# Mutations in a minibinder designed against D,D-heptose 1,7-bisphosphate phosphatase

The target was D,D-heptose 1,7-bisphosphate phosphatase from Bacteroidota.

Target sequence: MIPAFLKQINNTWTLFLDRDGVINKQIIGGYVSTPEECEFLPGVLDSLVFFSSIFKRIIVITNQQGVGIGIMTEADLTIVHNHMIEVINKVGSNLDAIYYCTDRAETLDNCRKPSPFMAQKAIFDFPDIDLAKSIMVGDSLCDIEFGNNTGMKTIFTGSDYVDNQAASMADFKVKSLFELKTIIEKL

Starting binder sequence: MSDDDEAIIEQLARFARRLGEPITAEQAYVILENIARQYGIEDEEELRRLFERFKREHRFFRD

This is the structural model for those sequences.
């Protein structure tokens, strides 16, 4: 039941996280466009403190089409991400990078997950990343496909009822980052 | 000549085009290694032949 790779995590492993629905609450039918709209999910900050103690680095990979469709500016997104970084730093954790793609879904050669582009950019910036010693945590099919396309281990946090294909394709399932912390902590 | 070889080279070219900044040969080779591993290719001689083909077919490096 507990996959072997969870027991192998150490300071040579990289944690890749989706943002919306994994770190912060997703806005149904909208986008997080201000710091006030960014609500961390229960237990996530404590979980990030724990993860920073066992992984070499924590990297966020997020599709942010709201910029591409003009609902928010890239400057707005930067303000949101700076707020998230400040809050995470204040509790004693860190994010080593945030990668985002502002393309609309229909853009040719777009950088959106499941495209491997943002993982390749992470390797470009951090050449010591070994994707075979990496975990992608996400709440949707595009996250699981992204992890599979790049050779990472995958953990699904979404609902089996909503997205059973993602649940069946992932290497492991948890309800939240907090549950993942609780599981890894006891190994 | 394989379909995998073409896919690997095209994927590297797409990354370099989208990157939006200069890429060195050393950086491109690291990305090539990562792409090729997804196709089961880890042999150094095979990787070097793929990279030489990439360099001939795509001109992303300064001159």
């Amino acid at each position: 039941m507990i996959p072997a790779f969870l027991k192998q995590i150490n300071n040579t492993w990289t944690l890749f996280l989706d943002r919306d629905g994994v770190i912060n609450k997703q806005i149904i039918g909208g986008y997080v466009s201000t710091p006030e709209e960014c609500e961390f999910l229960p237990g996530v900050l404590d979980s990030l403190v724990f993860f920073s103690s066992i992984f070499k680095r924590i990297i966020v990979i997020t599709n942010q089409q709201g910029v591409g469709i003009g609902i928010m500016t890239e400057a707005d997104l930067t303000i949101v991400h700076n707020h998230m970084i400040e809050v995470i730093n204040k509790v004693g954790s860190n994010l080593d990078a945030i990668y985002y793609c502002t393309d609309r879904a229909e853009t040719l050669d777009n950088c959106r997950k499941p495209s491997p582009f943002m993982a390749q950019k992470a390797i470009f910036d951090f050449p010591d990343i070994d994707l075979a010693k990496s975990i992608m945590v996400g709440d949707s099919l595009c996250d699981i496909e992204f992890g599979n396309n790049t050779g990472m281990k995958t953990i699904f946090t979404g609902s089996d009822y909503v997205d059973n294909q993602a649940a069946s394709m992932a290497d492991f399932k948890v309800k939240s980052l907090f549950e993942l912390k609780t599981i890894i902590e006891k190994l | 000549m394989s379909d995998d070889d073409e896919a690997i080279i095209e994927q590297l070219a797409r990354f370099a085009r989208r990157l939006g900044e200069p890429i060195t040969a050393e950086q491109a080779y690291v990305i090539l290694e990562n792409i090729a591993r997804q196709y089961g290719i880890e042999d150094e001689e095979e990787l070097r032949r793929l990279f030489e083909r990439f360099k001939r077919e795509h001109r992303f490096f300064r001159d």

Nothing was measured in the laboratory: every structure and every effect described here is a computational prediction.

## Design 1: L19F/I31V

The L19F/I31V variant was predicted to be a much weaker binder than the baseline, here the starting sequence. In the baseline, Leu19 in the binder's first helix lay against target Lys121 and Phe124, while Ile31 in its second helix touched target Gln120, Ile123 and Phe124. The variant could not be placed reliably on the target, so its contacts were unknown. Phenylalanine may have crowded the first site, or valine, one carbon shorter than isoleucine, may have left a gap at the second. The two effects could not be separated, and neither mutation was kept.

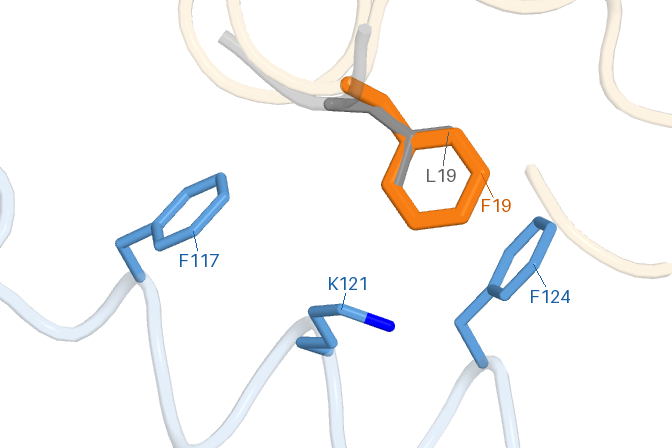
Close-up of L19F with target Phe117, Lys121 and Phe124, showing the old side chain in gray, the new one in orange and target residues in blue. The close-ups each come from a single predicted structure, whose polar contacts are dashed; the text follows the consensus of the predictions, so the two can differ.

## Design 2: F15M

In the modelled complex, the F15M variant bound far less favorably than the baseline. Phe15, in the binder's first helix, had rested against target Phe117, Gln120, Lys121 and Phe124, which lie along one face of a helix. With methionine there, no dependable binding arrangement emerged. Methionine is also hydrophobic, but it is narrow and flexible, which suggested that this site needed the broad, rigid surface of an aromatic ring. Phe15 was retained.

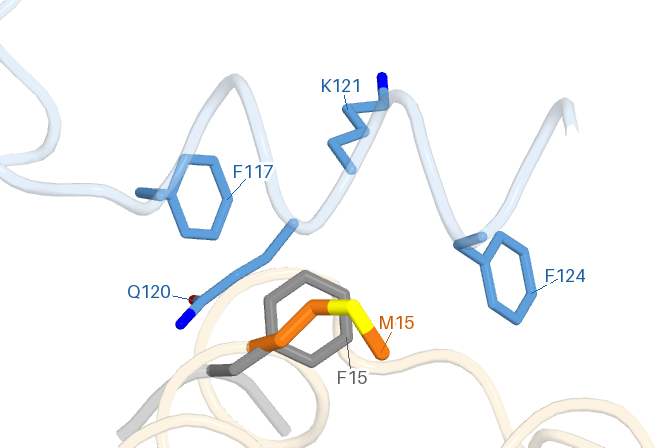
Close-up of F15M with target Phe117, Gln120, Lys121 and Phe124.

## Design 3: V30A

With V30A in place, predicted binding rose. Val30, in the binder's second helix, had only grazed target Ile123, whereas Ala30 sat against Pro127 in a target loop. Binder Gln27 and Asn34 also gained hydrogen bonds to the target backbone, at Phe124 and Thr150 respectively. Alanine is smaller than valine and better suited to a helix, so it may have let this helix settle closer to the target. V30A was carried into the baseline.

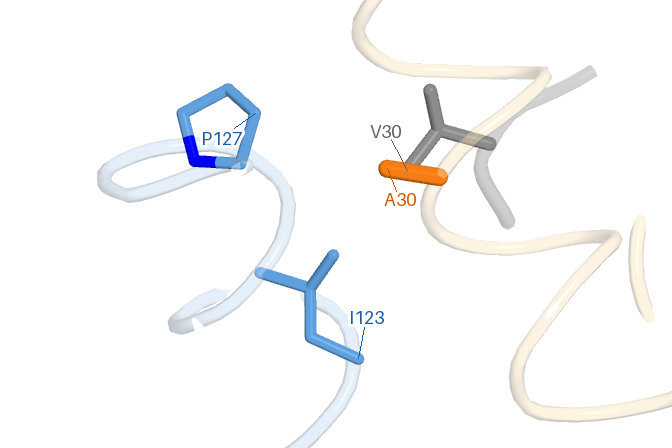
Close-up of V30A with target Ile123 and Pro127.

## Design 4: R18M/Q27W

The R18M/Q27W variant was expected to bind much more weakly than the baseline. Arg18, in the binder's first helix, had formed a salt bridge with target Asp103 and leaned on target Cys111 and Phe117. Gln27, in the second helix, had touched target Phe124 and hydrogen-bonded to its backbone. The variant had no trustworthy position on the target. Methionine removed a positive charge near an acidic target residue, and tryptophan replaced a slender amide with a bulky ring system. Either could have caused the loss, and both were discarded.

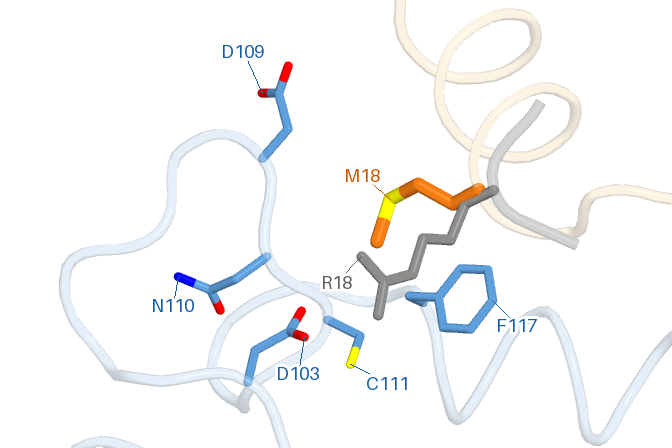
Close-up of R18M with target Asp103, Asp109, Asn110, Cys111 and Phe117.

## Design 5: R18K/I23M

Modelled with the target, the R18K/I23M variant bound more favorably than the baseline. Binder Lys18 preserved arginine's positive charge and its contacts with target Cys111 and Phe117, but lost the salt bridge to target Asp103. That bridge was therefore apparently dispensable. In the loop between the binder's first two helices, Met23 touched target Phe124 as Ile23 had. Its unbranched chain may have fitted the ring better, but the contacts did not explain the gain, and neither mutation was tested alone. Both entered the baseline.

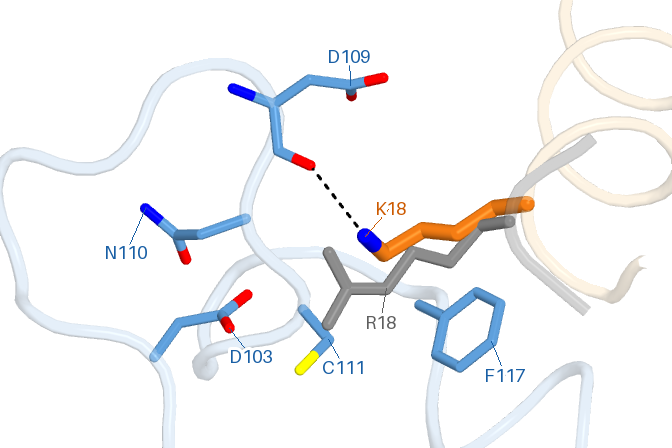
Close-up of R18K with target Asp103, Asp109, Asn110, Cys111 and Phe117.

## Design 6: A25D/Q38V

With A25D/Q38V in place, computed binding increased. Both positions lie in the binder's second helix, and position 25 had no lasting target contact as either alanine or aspartate. Gln38 had touched target Thr150 and hydrogen-bonded to the backbone of target Gly151; Val38 kept only the Thr150 contact. Elsewhere, binder Asn34 gained a hydrogen bond to the backbone of target Ile129, and binder Gln11 recovered one to target Gln120 that had been present in the starting design.

Valine's compact, nonpolar side chain may have suited the threonine, and aspartate near the start of a helix can stabilize it. The credit could not be divided, and both mutations were carried forward.

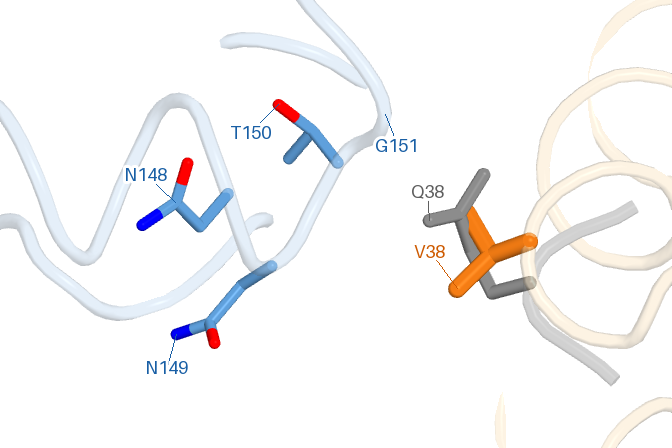
Close-up of Q38V with target Asn148, Asn149, Thr150 and Gly151.

## Design 7: L19D/L47Q

The L19D/L47Q variant was about equal to the baseline in predicted binding. Binder Leu19 had lain against target Lys121 and Phe124. Asp19 lost the Phe124 contact, touched target Phe117 and Lys121, and formed a salt bridge with the latter. Binder Lys18 also gained a salt bridge to target Asp103. Position 47, in the binder's third helix, made no persistent target contact before or after. The new charge pairs may simply have offset the lost hydrophobic contact, and the baseline was unchanged.

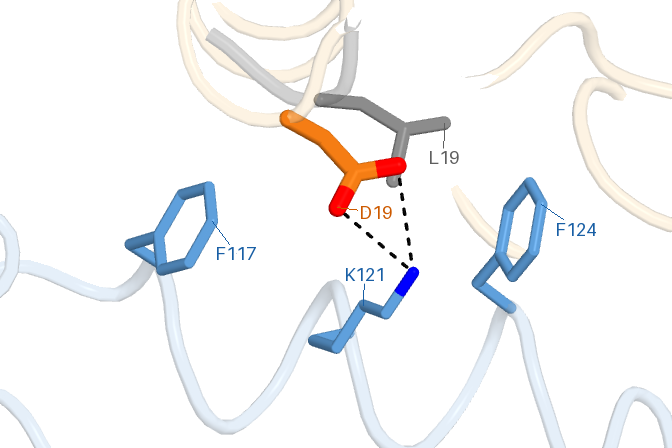
Close-up of L19D with target Phe117, Lys121 and Phe124.

## Design 8: L19D

In the computed complex, the L19D variant bound about as favorably as the baseline. Binder Asp19 again gave up target Phe124 for a contact with Phe117 and a salt bridge to Lys121. Binder Lys18 paired with target Asp103, and binder Glu21, in the loop after the first helix, also paired with target Lys121. This design isolated the mutation and showed that position 19 did not have to be hydrophobic. Exposed salt bridges often add little, because the charges must shed water to meet. Leu19 was retained.

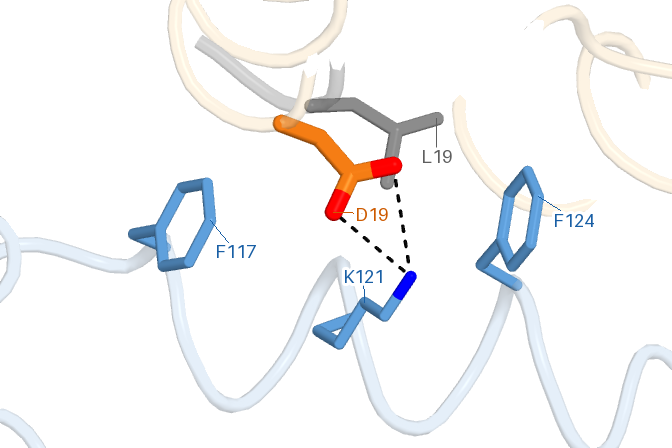
Close-up of L19D alone, with target Phe117, Lys121 and Phe124.

## Design 9: P22L/E33R

With P22L/E33R in place, predicted binding stayed about level. Pro22, in the binder's first loop, only brushed target Phe124, and leucine did no more. Position 33, in the second helix, did not engage the target consistently as glutamate or arginine. Both side chains were probably too peripheral for a looser loop or a reversed charge to matter. Neither mutation was adopted.

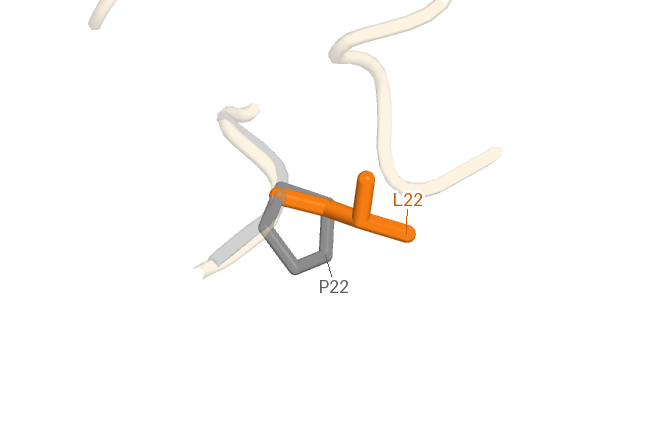
Close-up of P22L, with no target residue near enough to be drawn.

## Design 10: F15R/I31V

The F15R/I31V variant was predicted to be a far weaker binder than the baseline. Binder Phe15 and Ile31 had both pressed on target Gln120 and Phe124, with Phe15 also reaching Phe117 and Lys121, and Ile31 reaching Ile123. No reliable complex was obtained for the variant. Arginine would have put a positive charge between aromatic rings and beside target Lys121, and the loss agreed with the need for a ring inferred from F15M. I31V had now appeared in two much weaker designs, but never alone, so its own cost remained uncertain. Both mutations were dropped.

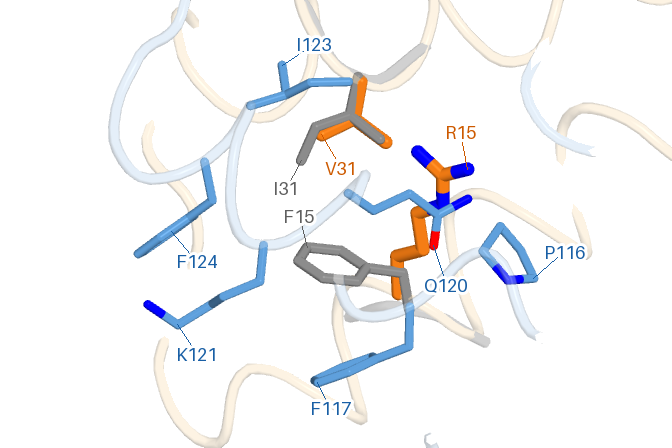
Close-up of F15R/I31V laid onto the earlier design's pose, with target Pro116, Phe117, Gln120, Lys121, Ile123 and Phe124.

## Design 11: L19D/E57R

When modelled on the target, the L19D/E57R variant bound roughly as well as the baseline. Binder Asp19 once more touched target Phe117 and paired with Lys121, leaving Phe124. The salt bridges from binder Lys18 to target Asp103 and from binder Glu21 to target Lys121 reappeared, and binder Arg14 gained a close contact with target Asp109. Position 57, in the third helix, had no sustained target contact with either charge. E57R thus added nothing evident to L19D, and the baseline stood.

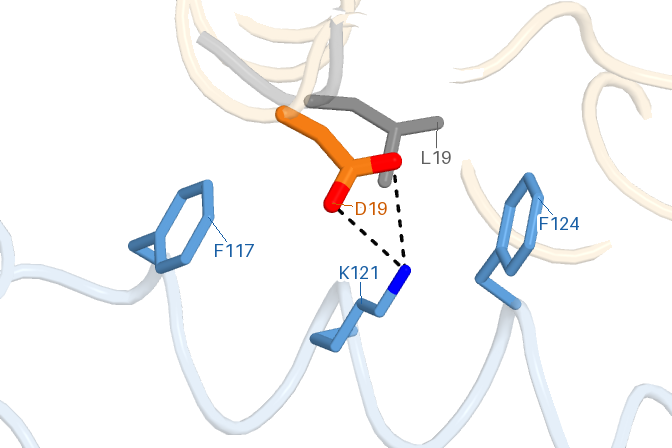
Close-up of L19D from this design, with target Phe117, Lys121 and Phe124.

## Design 12: L19D/P22L

With L19D/P22L in place, expected binding was essentially unchanged. Binder Asp19 made the same exchange of contacts as before, and Leu22, like proline, scarcely reached target Phe124. Binder Glu21 paired with target Lys121, while binder Lys18 gained a contact with target Asn110. Combining two previously tolerated mutations brought no evident benefit, and neither was kept.

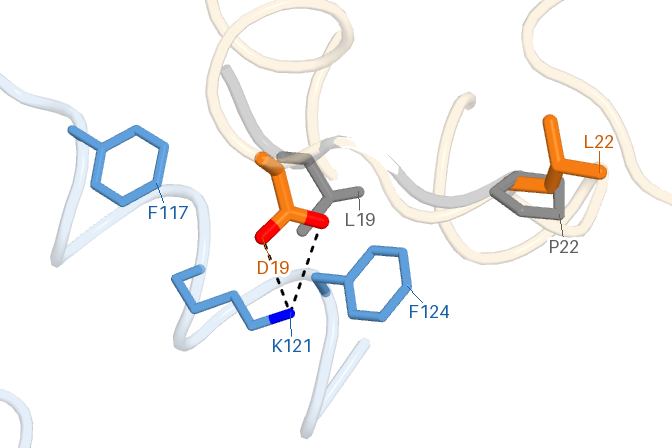
Close-up of L19D/P22L with target Phe117, Lys121 and Phe124.

## Design 13: H58Y

The H58Y variant was much the same as the baseline in predicted affinity. Position 58, in the loop near the binder's C-terminus, held no stable target contact as histidine or tyrosine. The larger ring presumably had no target surface to cover, and His58 was retained.

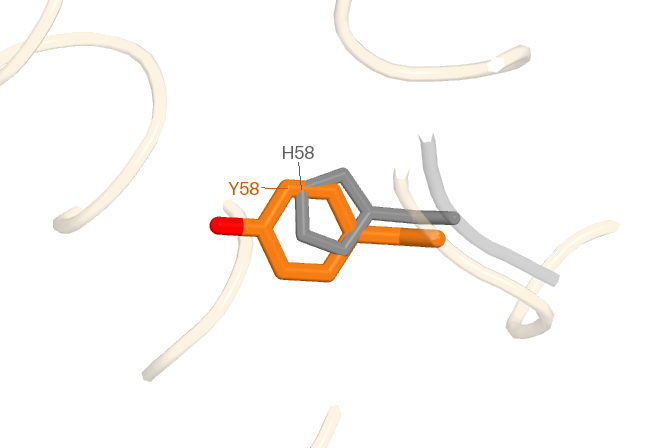
Close-up of H58Y, with no target residue within drawing range.

## Design 14: D5Q

In the predicted complex, the D5Q variant bound about as favorably as the baseline. Position 5, early in the binder's first helix, made no regular contact with the target in either form. Its negative charge appeared unimportant to the interface, and the mutation was not carried forward.

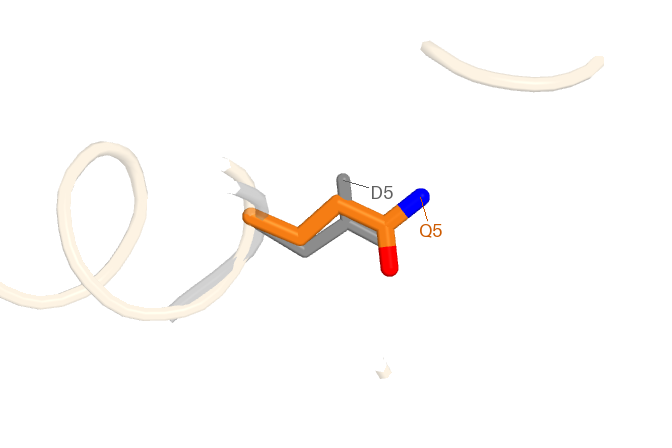
Close-up of D5Q, with no target residue close enough to show.

## Design 15: Q27M/R37D

With Q27M/R37D in place, predicted binding fell sharply. In the binder's second helix, Gln27 had touched target Phe124 and hydrogen-bonded to its backbone, and Arg37 had formed a salt bridge with target Asp130. The variant could not be positioned with any certainty. Methionine lacks the amide that made the hydrogen bond, and aspartate at position 37 would be expected to repel target Asp130. Either or both could have been responsible, and the baseline was kept.

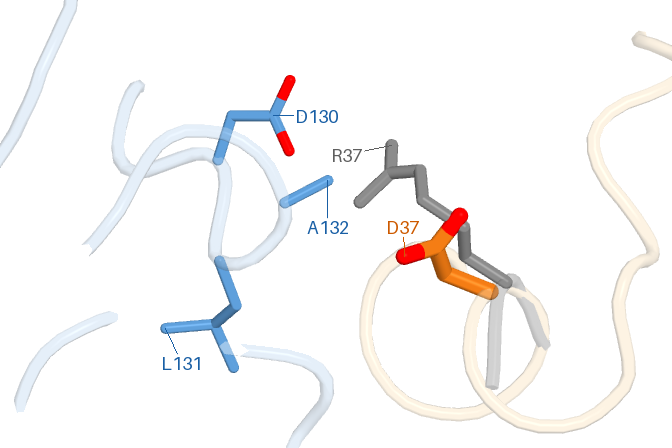
Close-up of R37D laid onto the earlier design's pose, with target Asp130, Leu131 and Ala132.

## Final design

The best binder overall was design 6, which differed from the start by R18K/I23M/A25D/V30A/Q38V. It was predicted to bind far better than the starting sequence, and its interface was modelled with confidence.

Final binder sequence: MSDDDEAIIEQLARFARKLGEPMTDEQAYAILENIARVYGIEDEEELRRLFERFKREHRFFRD

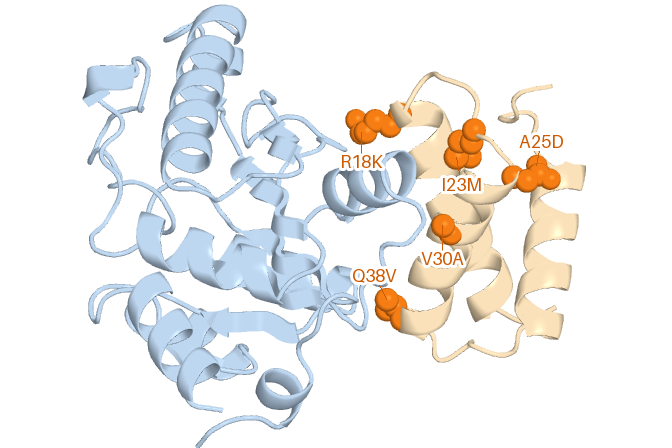
The whole final complex, with the target in pale blue, the binder in pale orange and the side chains that differ from the start as orange spheres.

## What the target wants from a binder

The predictions favored a hydrophobic center over the target helix bearing Phe117, Gln120, Lys121, Ile123 and Phe124. Binder Phe15 had the clearest support, since even methionine was a poor substitute. Binder Ile31 and Met23 also covered target Phe124, though neither was varied alone. Position 19 accepted either leucine or an aspartate paired with target Lys121.

Along the binder's second helix, the predictions favored a small residue at position 30, against target Pro127, and accommodated a compact valine at position 38, against target Thr150. Amide side chains suited the exposed target backbone: in the final design, binder Gln27 hydrogen-bonded to Phe124, and binder Asn34 to Ile129 and Leu131. Binder Gln11 added a hydrogen bond to target Gln120.

Positive charges suited the target's acidic loops, with binder Arg14 paired to Asp109, Lys18 hydrogen-bonded to the backbone of Asp109, and Arg37 paired to Asp130.

The predictions argued most directly against removing the ring at binder position 15. They also cautioned against shortening Ile31, replacing Gln27 with a hydrophobic residue, or losing the positive charge at 18 or 37, although each of these was tested only alongside another mutation. The mutations tried at peripheral binder positions 5, 22, 33, 47, 57 and 58 offered no predicted gain.